The target is a DUF2383 domain-containing protein from Spirosomataceae, and the sequence here may be just one domain of it. Its binding site is a helical surface where aromatic and aliphatic side chains lie alongside a few polar ones.

Target sequence: MEKHQEIIEVLNELIEINISRLEGYQKATTDVFDEDLKVLFEGMVNESTLFENQIADFVISLGGEPAKDCTFVGKIHQIWIDFKAAVSANNRHAILSSCEFGDEQAILAYDAILEIDEVQKTPELQRFLSGQRQAIDESLKIIRSLLHATHNADAELETLRNQEN

The starting design is an 84-residue minibinder: SRLKRRAMKMFAKTLTKLRPADIERILEKFLEHFKDDIELLEDFIDLLELVAEEAEEEGNEELLEITLSFIERTKRILEEVKAQ

Modelled complex:
Amino acid sequence: MEKHQEIIEVLNELIEINISRLEGYQKATTDVFDEDLKVLFEGMVNESTLFENQIADFVISLGGEPAKDCTFVGKIHQIWIDFKAAVSANNRHAILSSCEFGDEQAILAYDAILEIDEVQKTPELQRFLSGQRQAIDESLKIIRSLLHATHNADAELETLRNQEN
Amino acid sequence: SRLKRRAMKMFAKTLTKLRPADIERILEKFLEHFKDDIELLEDFIDLLELVAEEAEEEGNEELLEITLSFIERTKRILEEVKAQ
């Protein structure tokens, strides 16, 4: 029991993180109007669903019980997404910014867990989790690229508006 | 857990950047969602305490007053739910 207890606990934290991430992207899909973003966000939902399932299999192999719910911060994040979508003049930018925050939280969680001694002593697990972290990081880069494009467009419109007066 | 506290601290910093009226609105929405769940209410108090800490560090008295009001209100609701 205690032999695998620490690893099971940290893996369950990553299950909860991936549930938080997929539910956040589900909320974002509901709130956004842009069809290109709905398709992208559904991809992120599928990504974290896969990661949750992969981690759950590992937990079961260690004799543990996989976590089944998101984190408290995940629940806050879903409410935050609804709020920002409702109050922001730029719906696309507000939702993308909220998704960026969520992905950053997921990466921070992976980084913290990858530094744990018992994980570093388990090369298969370390490689497995590093791969998931890398995939989330690539998804975050896509979100940031879309934010950069949105921000630049808004800045140009603001400049043009000021010049016309 | 340490991950939970880190995530809440990062979110608290995000909240401190909102206008006071927006802060009141979002905190009200959180409370409405959590009002019947003891564990969520306890976690919400922890979040609010981190917001208060950030408000103090930034010298933001208006945010601090709003946050302290929500802490008091949330603690009352928590006690009412526990009494049921």

All structures and binding changes here are computed by a model, not measured.

At the start, binder helix 1 runs across target V73, W80 and F101. Helix 2 covers the target's hydrophobic stretch from F72 to F83, and helix 3 meets target F72, K75 and I76. Each mutant adds one or two swaps to the incumbent, the best design so far, and is compared with it.

## Mutant 1: F11→Q

With F11→Q included, the binder is predicted to fall far short of the starting design. Binder F11, in helix 1, nestles among target I76, W80 and F101. Glutamine keeps I76 and forms a hydrogen bond to W80, but loses F101. In this setting, the new bond seems a poor trade for the aromatic packing.

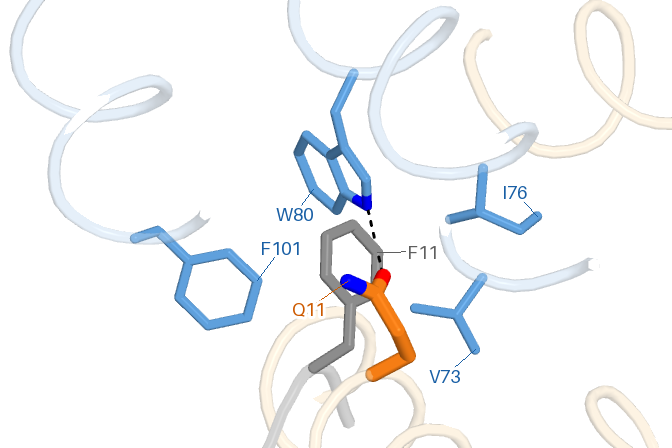
Binder F11→Q, with the old side chain in gray, the new one in orange, and target V73, I76, W80 and F101 in blue. In every panel, a dashed line is a polar contact in that particular model; the text goes by what most predictions agree on, which may be fewer bonds.

## Mutant 2: M8→L + K29→A

When M8→L + K29→A is introduced, the modelled complex is weaker. In helix 1, leucine touches target F72 and V73 just as methionine did. In helix 2, the short alanine gives up lysine's contact with target F83 and only grazes I79. Binder L3 and M10 lose contacts too, while F11 gains target H77. Neither swap can be blamed alone.

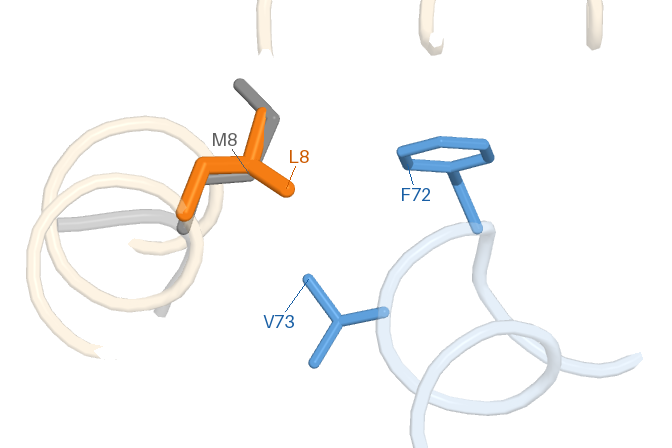
Binder M8→L beside target F72 and V73.

## Mutant 3: L3→R + F11→Y

L3→R + F11→Y appears detrimental to predicted binding. Near the start of helix 1, binder L3 lies against target E13, A109 and I113, whereas arginine meets only target I17. Tyrosine keeps the partners of binder F11, adds target V73 and hydrogen-bonds to H77. The lost leucine packing may outweigh those gains, or the hydroxyl may be costly to bury.

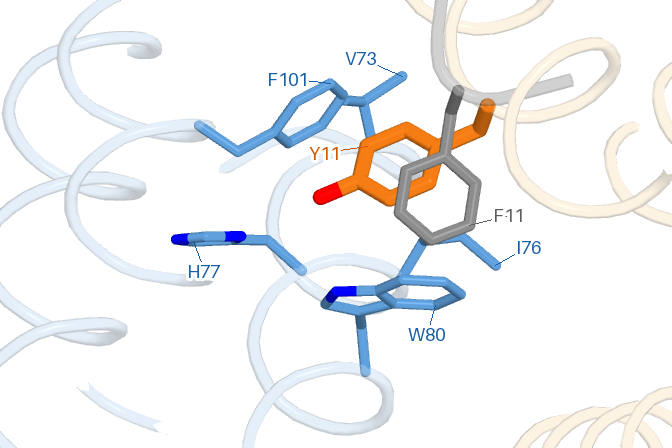
Binder F11→Y among target V73, I76, H77, W80 and F101.

## Mutant 4: L40→I

In the presence of L40→I, computed binding appears greatly diminished. This helix 3 residue keeps target K75 and adds F72. Elsewhere, binder F30 and F34 gain contacts while M10, K29 and H33 lose them. Isoleucine branches close to the backbone and may shift the helices, but the contacts do not readily explain so large a drop.

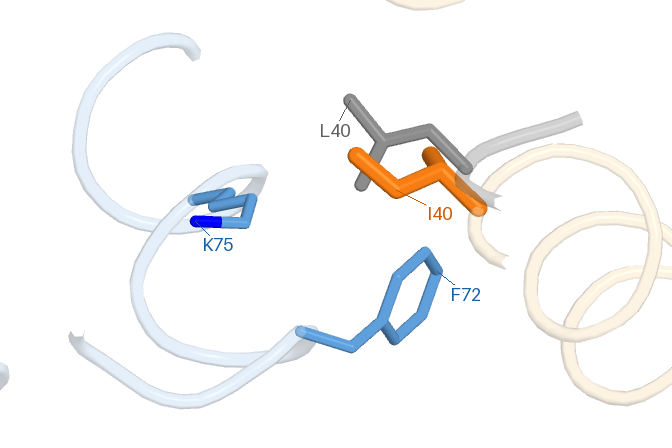
Binder L40→I next to target F72 and K75.

## Mutant 5: I26→M + H33→L

Once it carries I26→M + H33→L, the binder is expected to hold the target more loosely. Both helix 2 positions keep their target partners: W80 and F83 for position 26, and I79 for position 33. Peripheral contacts shuffle, with binder M10 leaving target Q105 and binder K29 leaving target F83, but no clear cause emerges.

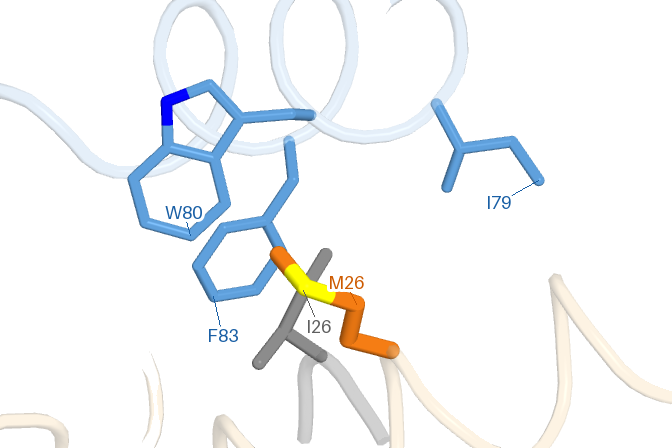
Binder I26→M near target I79, W80 and F83.

## Mutant 6: H33→F + D43→S

Scoring H33→F + D43→S suggests much poorer predicted binding. In the incumbent, binder H33 in helix 2 rests on target I79, and binder D43 in helix 3 on target F72. The model cannot place the mutant reliably, so there are no new contacts to interpret.

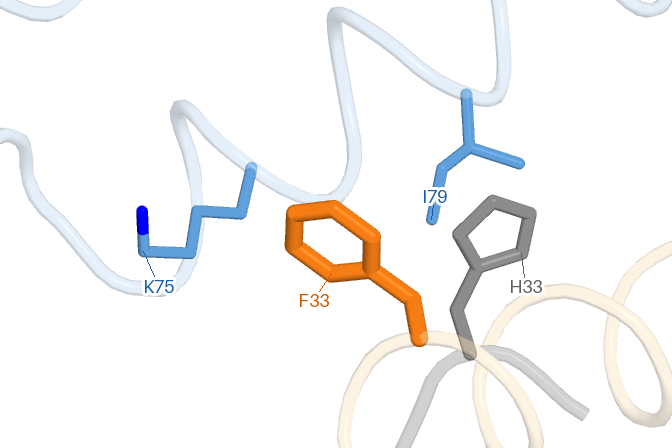
Binder H33→F with target K75 and I79.

## Mutant 7: M10→W

As long as M10→W is included, the binder is predicted to outbind the starting design, and this mutant becomes the incumbent. The helix 1 methionine touched target F101 and Q105, while tryptophan touches only F101. Binder K4 gains target F72 and binder F11 gains target H77, although L3 and K29 lose contacts. A broad ring may suit F101, or the benefit may come from the way helix 1 resettles.

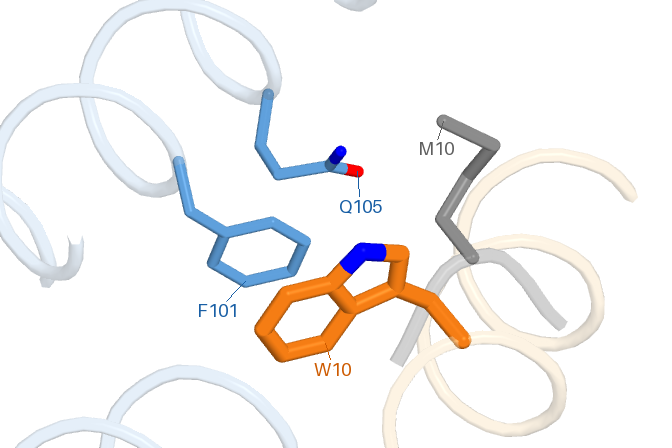
Binder M10→W beside target F101 and Q105.

## Mutant 8: K29→I

When K29→I is introduced, the predicted complex is weaker than the new incumbent's. Binder K29 now only brushes target I79, and isoleucine makes a fuller contact there. That extra packing does not explain the loss. Perhaps this part of helix 2 is better served by a flexible, charged side chain that is comfortable in water.

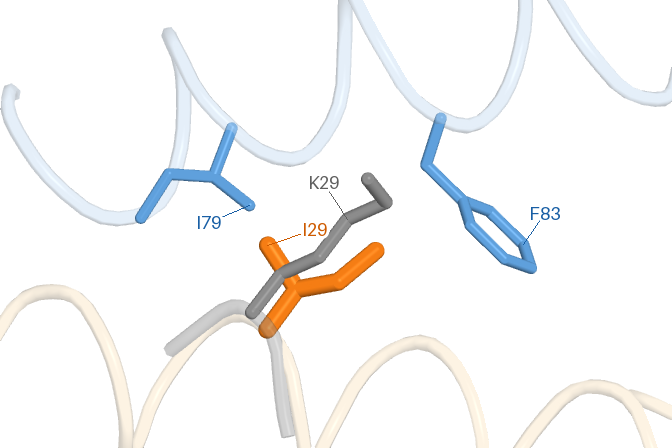
Binder K29→I near target I79 and F83.

## Mutant 9: K29→I + F30→I

K29→I + F30→I appears strongly detrimental to modelled binding. Binder I29 again meets target I79, and I30 keeps the phenylalanine's partners, target I76 and I79. In helix 3, binder L47 loses target I76. The drop is larger than with K29→I alone, suggesting that the smaller side chain at position 30 adds a cost in this background.

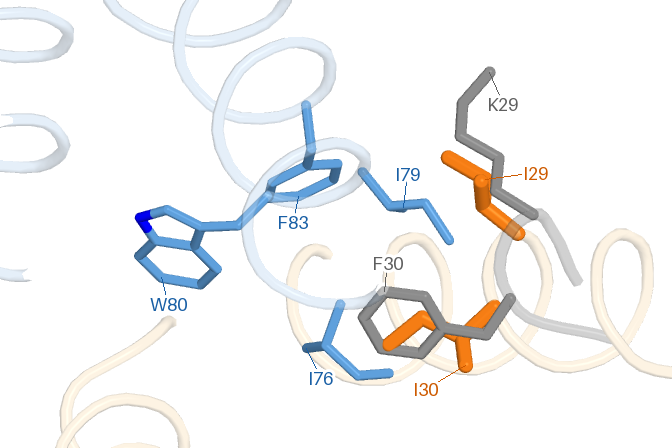
Binder K29→I + F30→I facing target I76, I79, W80 and F83.

## Mutant 10: F30→Y + F34→Y

In the presence of F30→Y + F34→Y, predicted binding falls sharply. Both helix 2 phenylalanines lie against target I76 and I79, and binder F34 also reaches target F72. The mutant yields no trustworthy bound structure. Hydroxyl groups may be unwelcome against so greasy a surface.

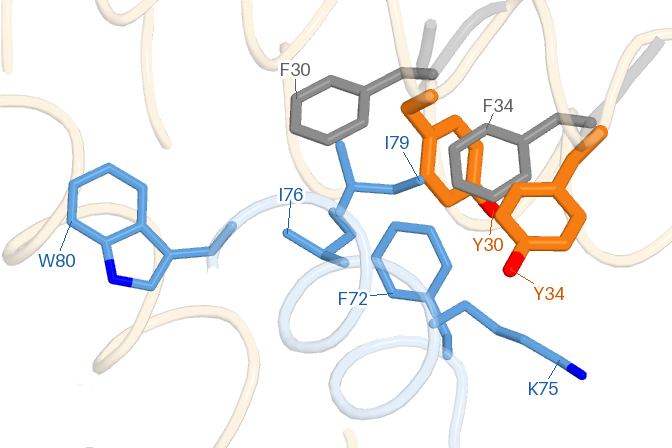
Binder F30→Y + F34→Y with target F72, K75, I76, I79 and W80.

## Mutant 11: I26→M + F34→Y

Once I26→M + F34→Y is in place, the binder is expected to bind far more loosely. Binder I26 covered target W80 and F83, and binder F34 covered target F72, I76 and I79, but the mutant's position is too uncertain to read contacts. Each swap has appeared in another losing pair, which casts suspicion on both without isolating either.

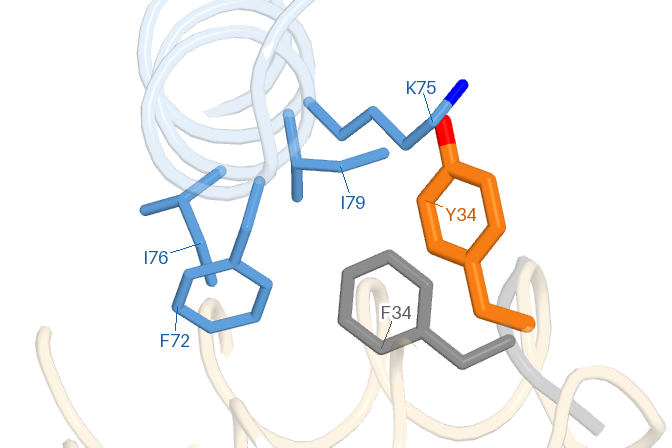
Binder F34→Y with target F72, K75, I76 and I79.

## Mutant 12: A7→L + W10→E

Scoring A7→L + W10→E suggests better predicted binding, and both swaps pass into the incumbent. Binder A7 touched target V73. Leucine instead lies against target Q105 and L108, with a backbone hydrogen bond to Q105. Position 10 trades target F101 for L108, and binder L3 regains target E13, while K4 and L47 lose contacts.

Helix 1 seems to settle toward target Q105 and L108, where leucine offers more surface than alanine could. The credit belongs to the pair, which also shows that position 10 need not be aromatic.

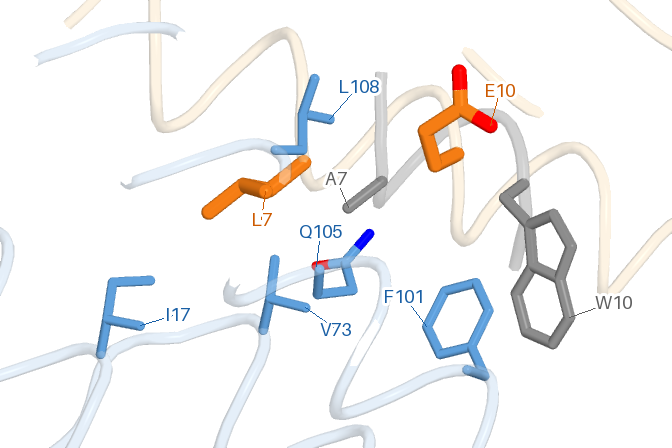
Binder A7→L + W10→E among target I17, V73, F101, Q105 and L108.

## Mutant 13: L18→N + H33→W

With L18→N + H33→W included, the binder is predicted to underperform the incumbent. In the loop after helix 1, asparagine keeps leucine's contact with target W80 and adds a hydrogen bond to target K84. Tryptophan meets target I79, as histidine did, and binder T14 moves from target W80 to F101. An amide may cover W80 less well than leucine, though the added bulk at position 33 could also be responsible.

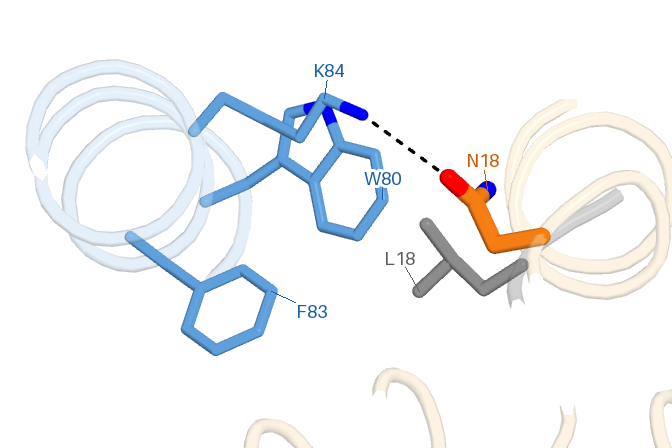
Binder L18→N near target W80, F83 and K84.

## Mutant 14: M8→P + L47→T

When M8→P + L47→T is introduced, the computed complex is far weaker. Binder M8 touched target F72 and V73, and binder L47 met F72 from helix 3. No dependable arrangement is found for the mutant. Proline probably disrupts helix 1, and threonine offers less hydrophobic surface than leucine, so either could do the damage.

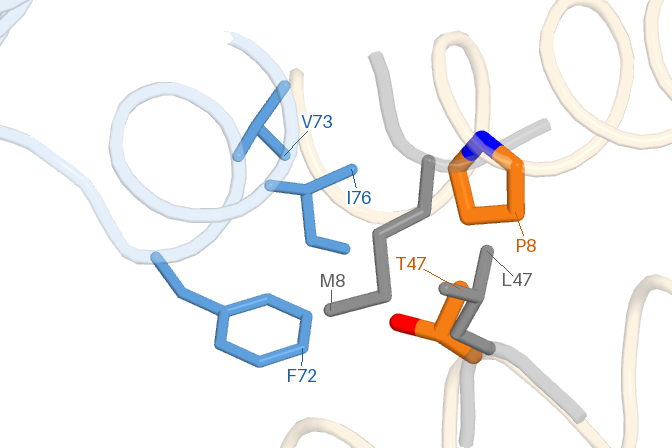
Binder M8→P + L47→T with target F72, V73 and I76.

## Mutant 15: E10→R + D43→V

E10→R + D43→V appears highly detrimental to predicted binding. Binder E10 lay against target L108 and binder D43 against target F72, and the model cannot say with confidence where the mutant sits. One swap reverses a negative charge and the other removes one, so electrostatics may matter, but the cause is unresolved.

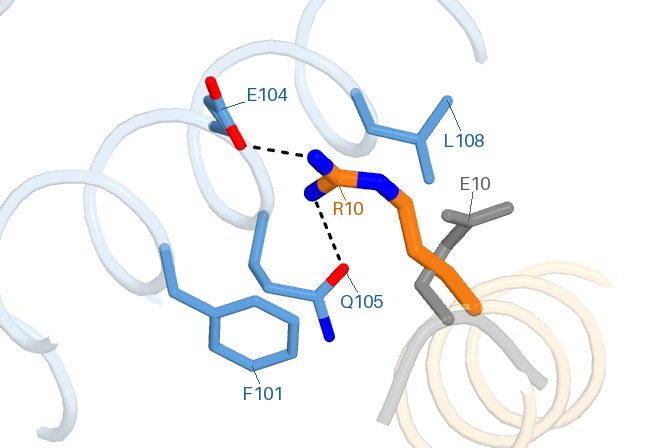
Binder E10→R with target F101, E104, Q105 and L108.

## Mutant 16: F11→Q + F30→I

In the presence of F11→Q + F30→I, modelled binding appears enhanced, making this the incumbent. Glutamine keeps target I76 and F101 but gives up H77 and W80, while isoleucine holds on to target I76 and I79. Binder F34 gains target K75, and binder L47 recovers target I76.

Both swaps featured in heavy losses earlier, F11→Q alone and F30→I alongside K29→I. With L7 and E10 present, shrinking both rings together may let the binder seat differently, although the effect of the pairing cannot be separated from that of the new background.

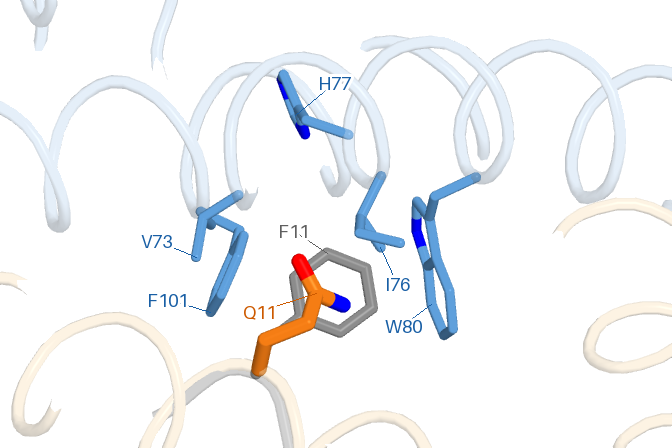
Binder F11→Q among target V73, I76, H77, W80 and F101.

## The resulting design

The best design overall is mutant 16: SRLKRRLMKEQAKTLTKLRPADIERILEKILEHFKDDIELLEDFIDLLELVAEEAEEEGNEELLEITLSFIERTKRILEEVKAQ

Relative to the start, it carries A7→L + M10→E + F11→Q + F30→I, with position 10 having passed through tryptophan. It is predicted to bind far better than the starting design, and its interface is modelled with confidence.

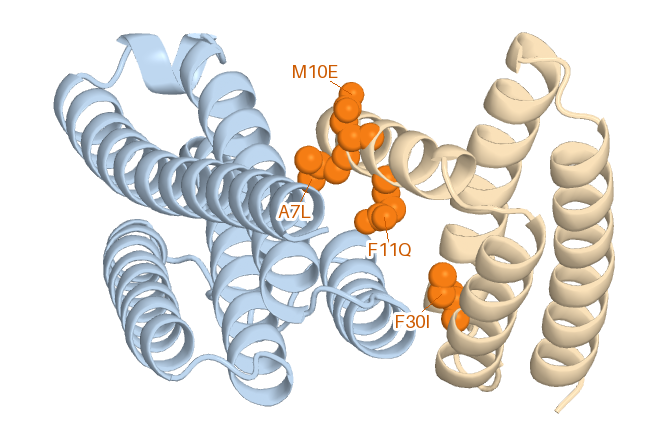
The whole final complex, with the target in pale blue, the binder in pale orange and the side chains that differ from the start as orange spheres.

## What this target wants

The predictions favor hydrophobic cover for target F72, I76, I79, W80 and F83. Binder L15, L18 and I26 surround W80, with I26 also reaching F83. Binder I30 and F34 cover I76 and I79, while binder M8, F34, F44 and L47 gather around F72.

In helix 1, the favored combination is leucine at position 7 against target Q105, with glutamate at 10 and glutamine at 11 against target F101. That glutamine is favored only in the company of binder L7, E10 and I30, so a swap that loses once can be worth revisiting after its surroundings change.

The predictions argue directly against isoleucine in place of binder L40 or K29. Evidence from pairs, which is less certain, discourages proline in helix 1, tyrosine at 34, arginine at 3 or 10, polar residues at 18 or 47, and replacing I26, H33 or D43. An added contact or hydrogen bond is no guarantee of better predicted binding: this surface seems to favor side chains that fit it as a set.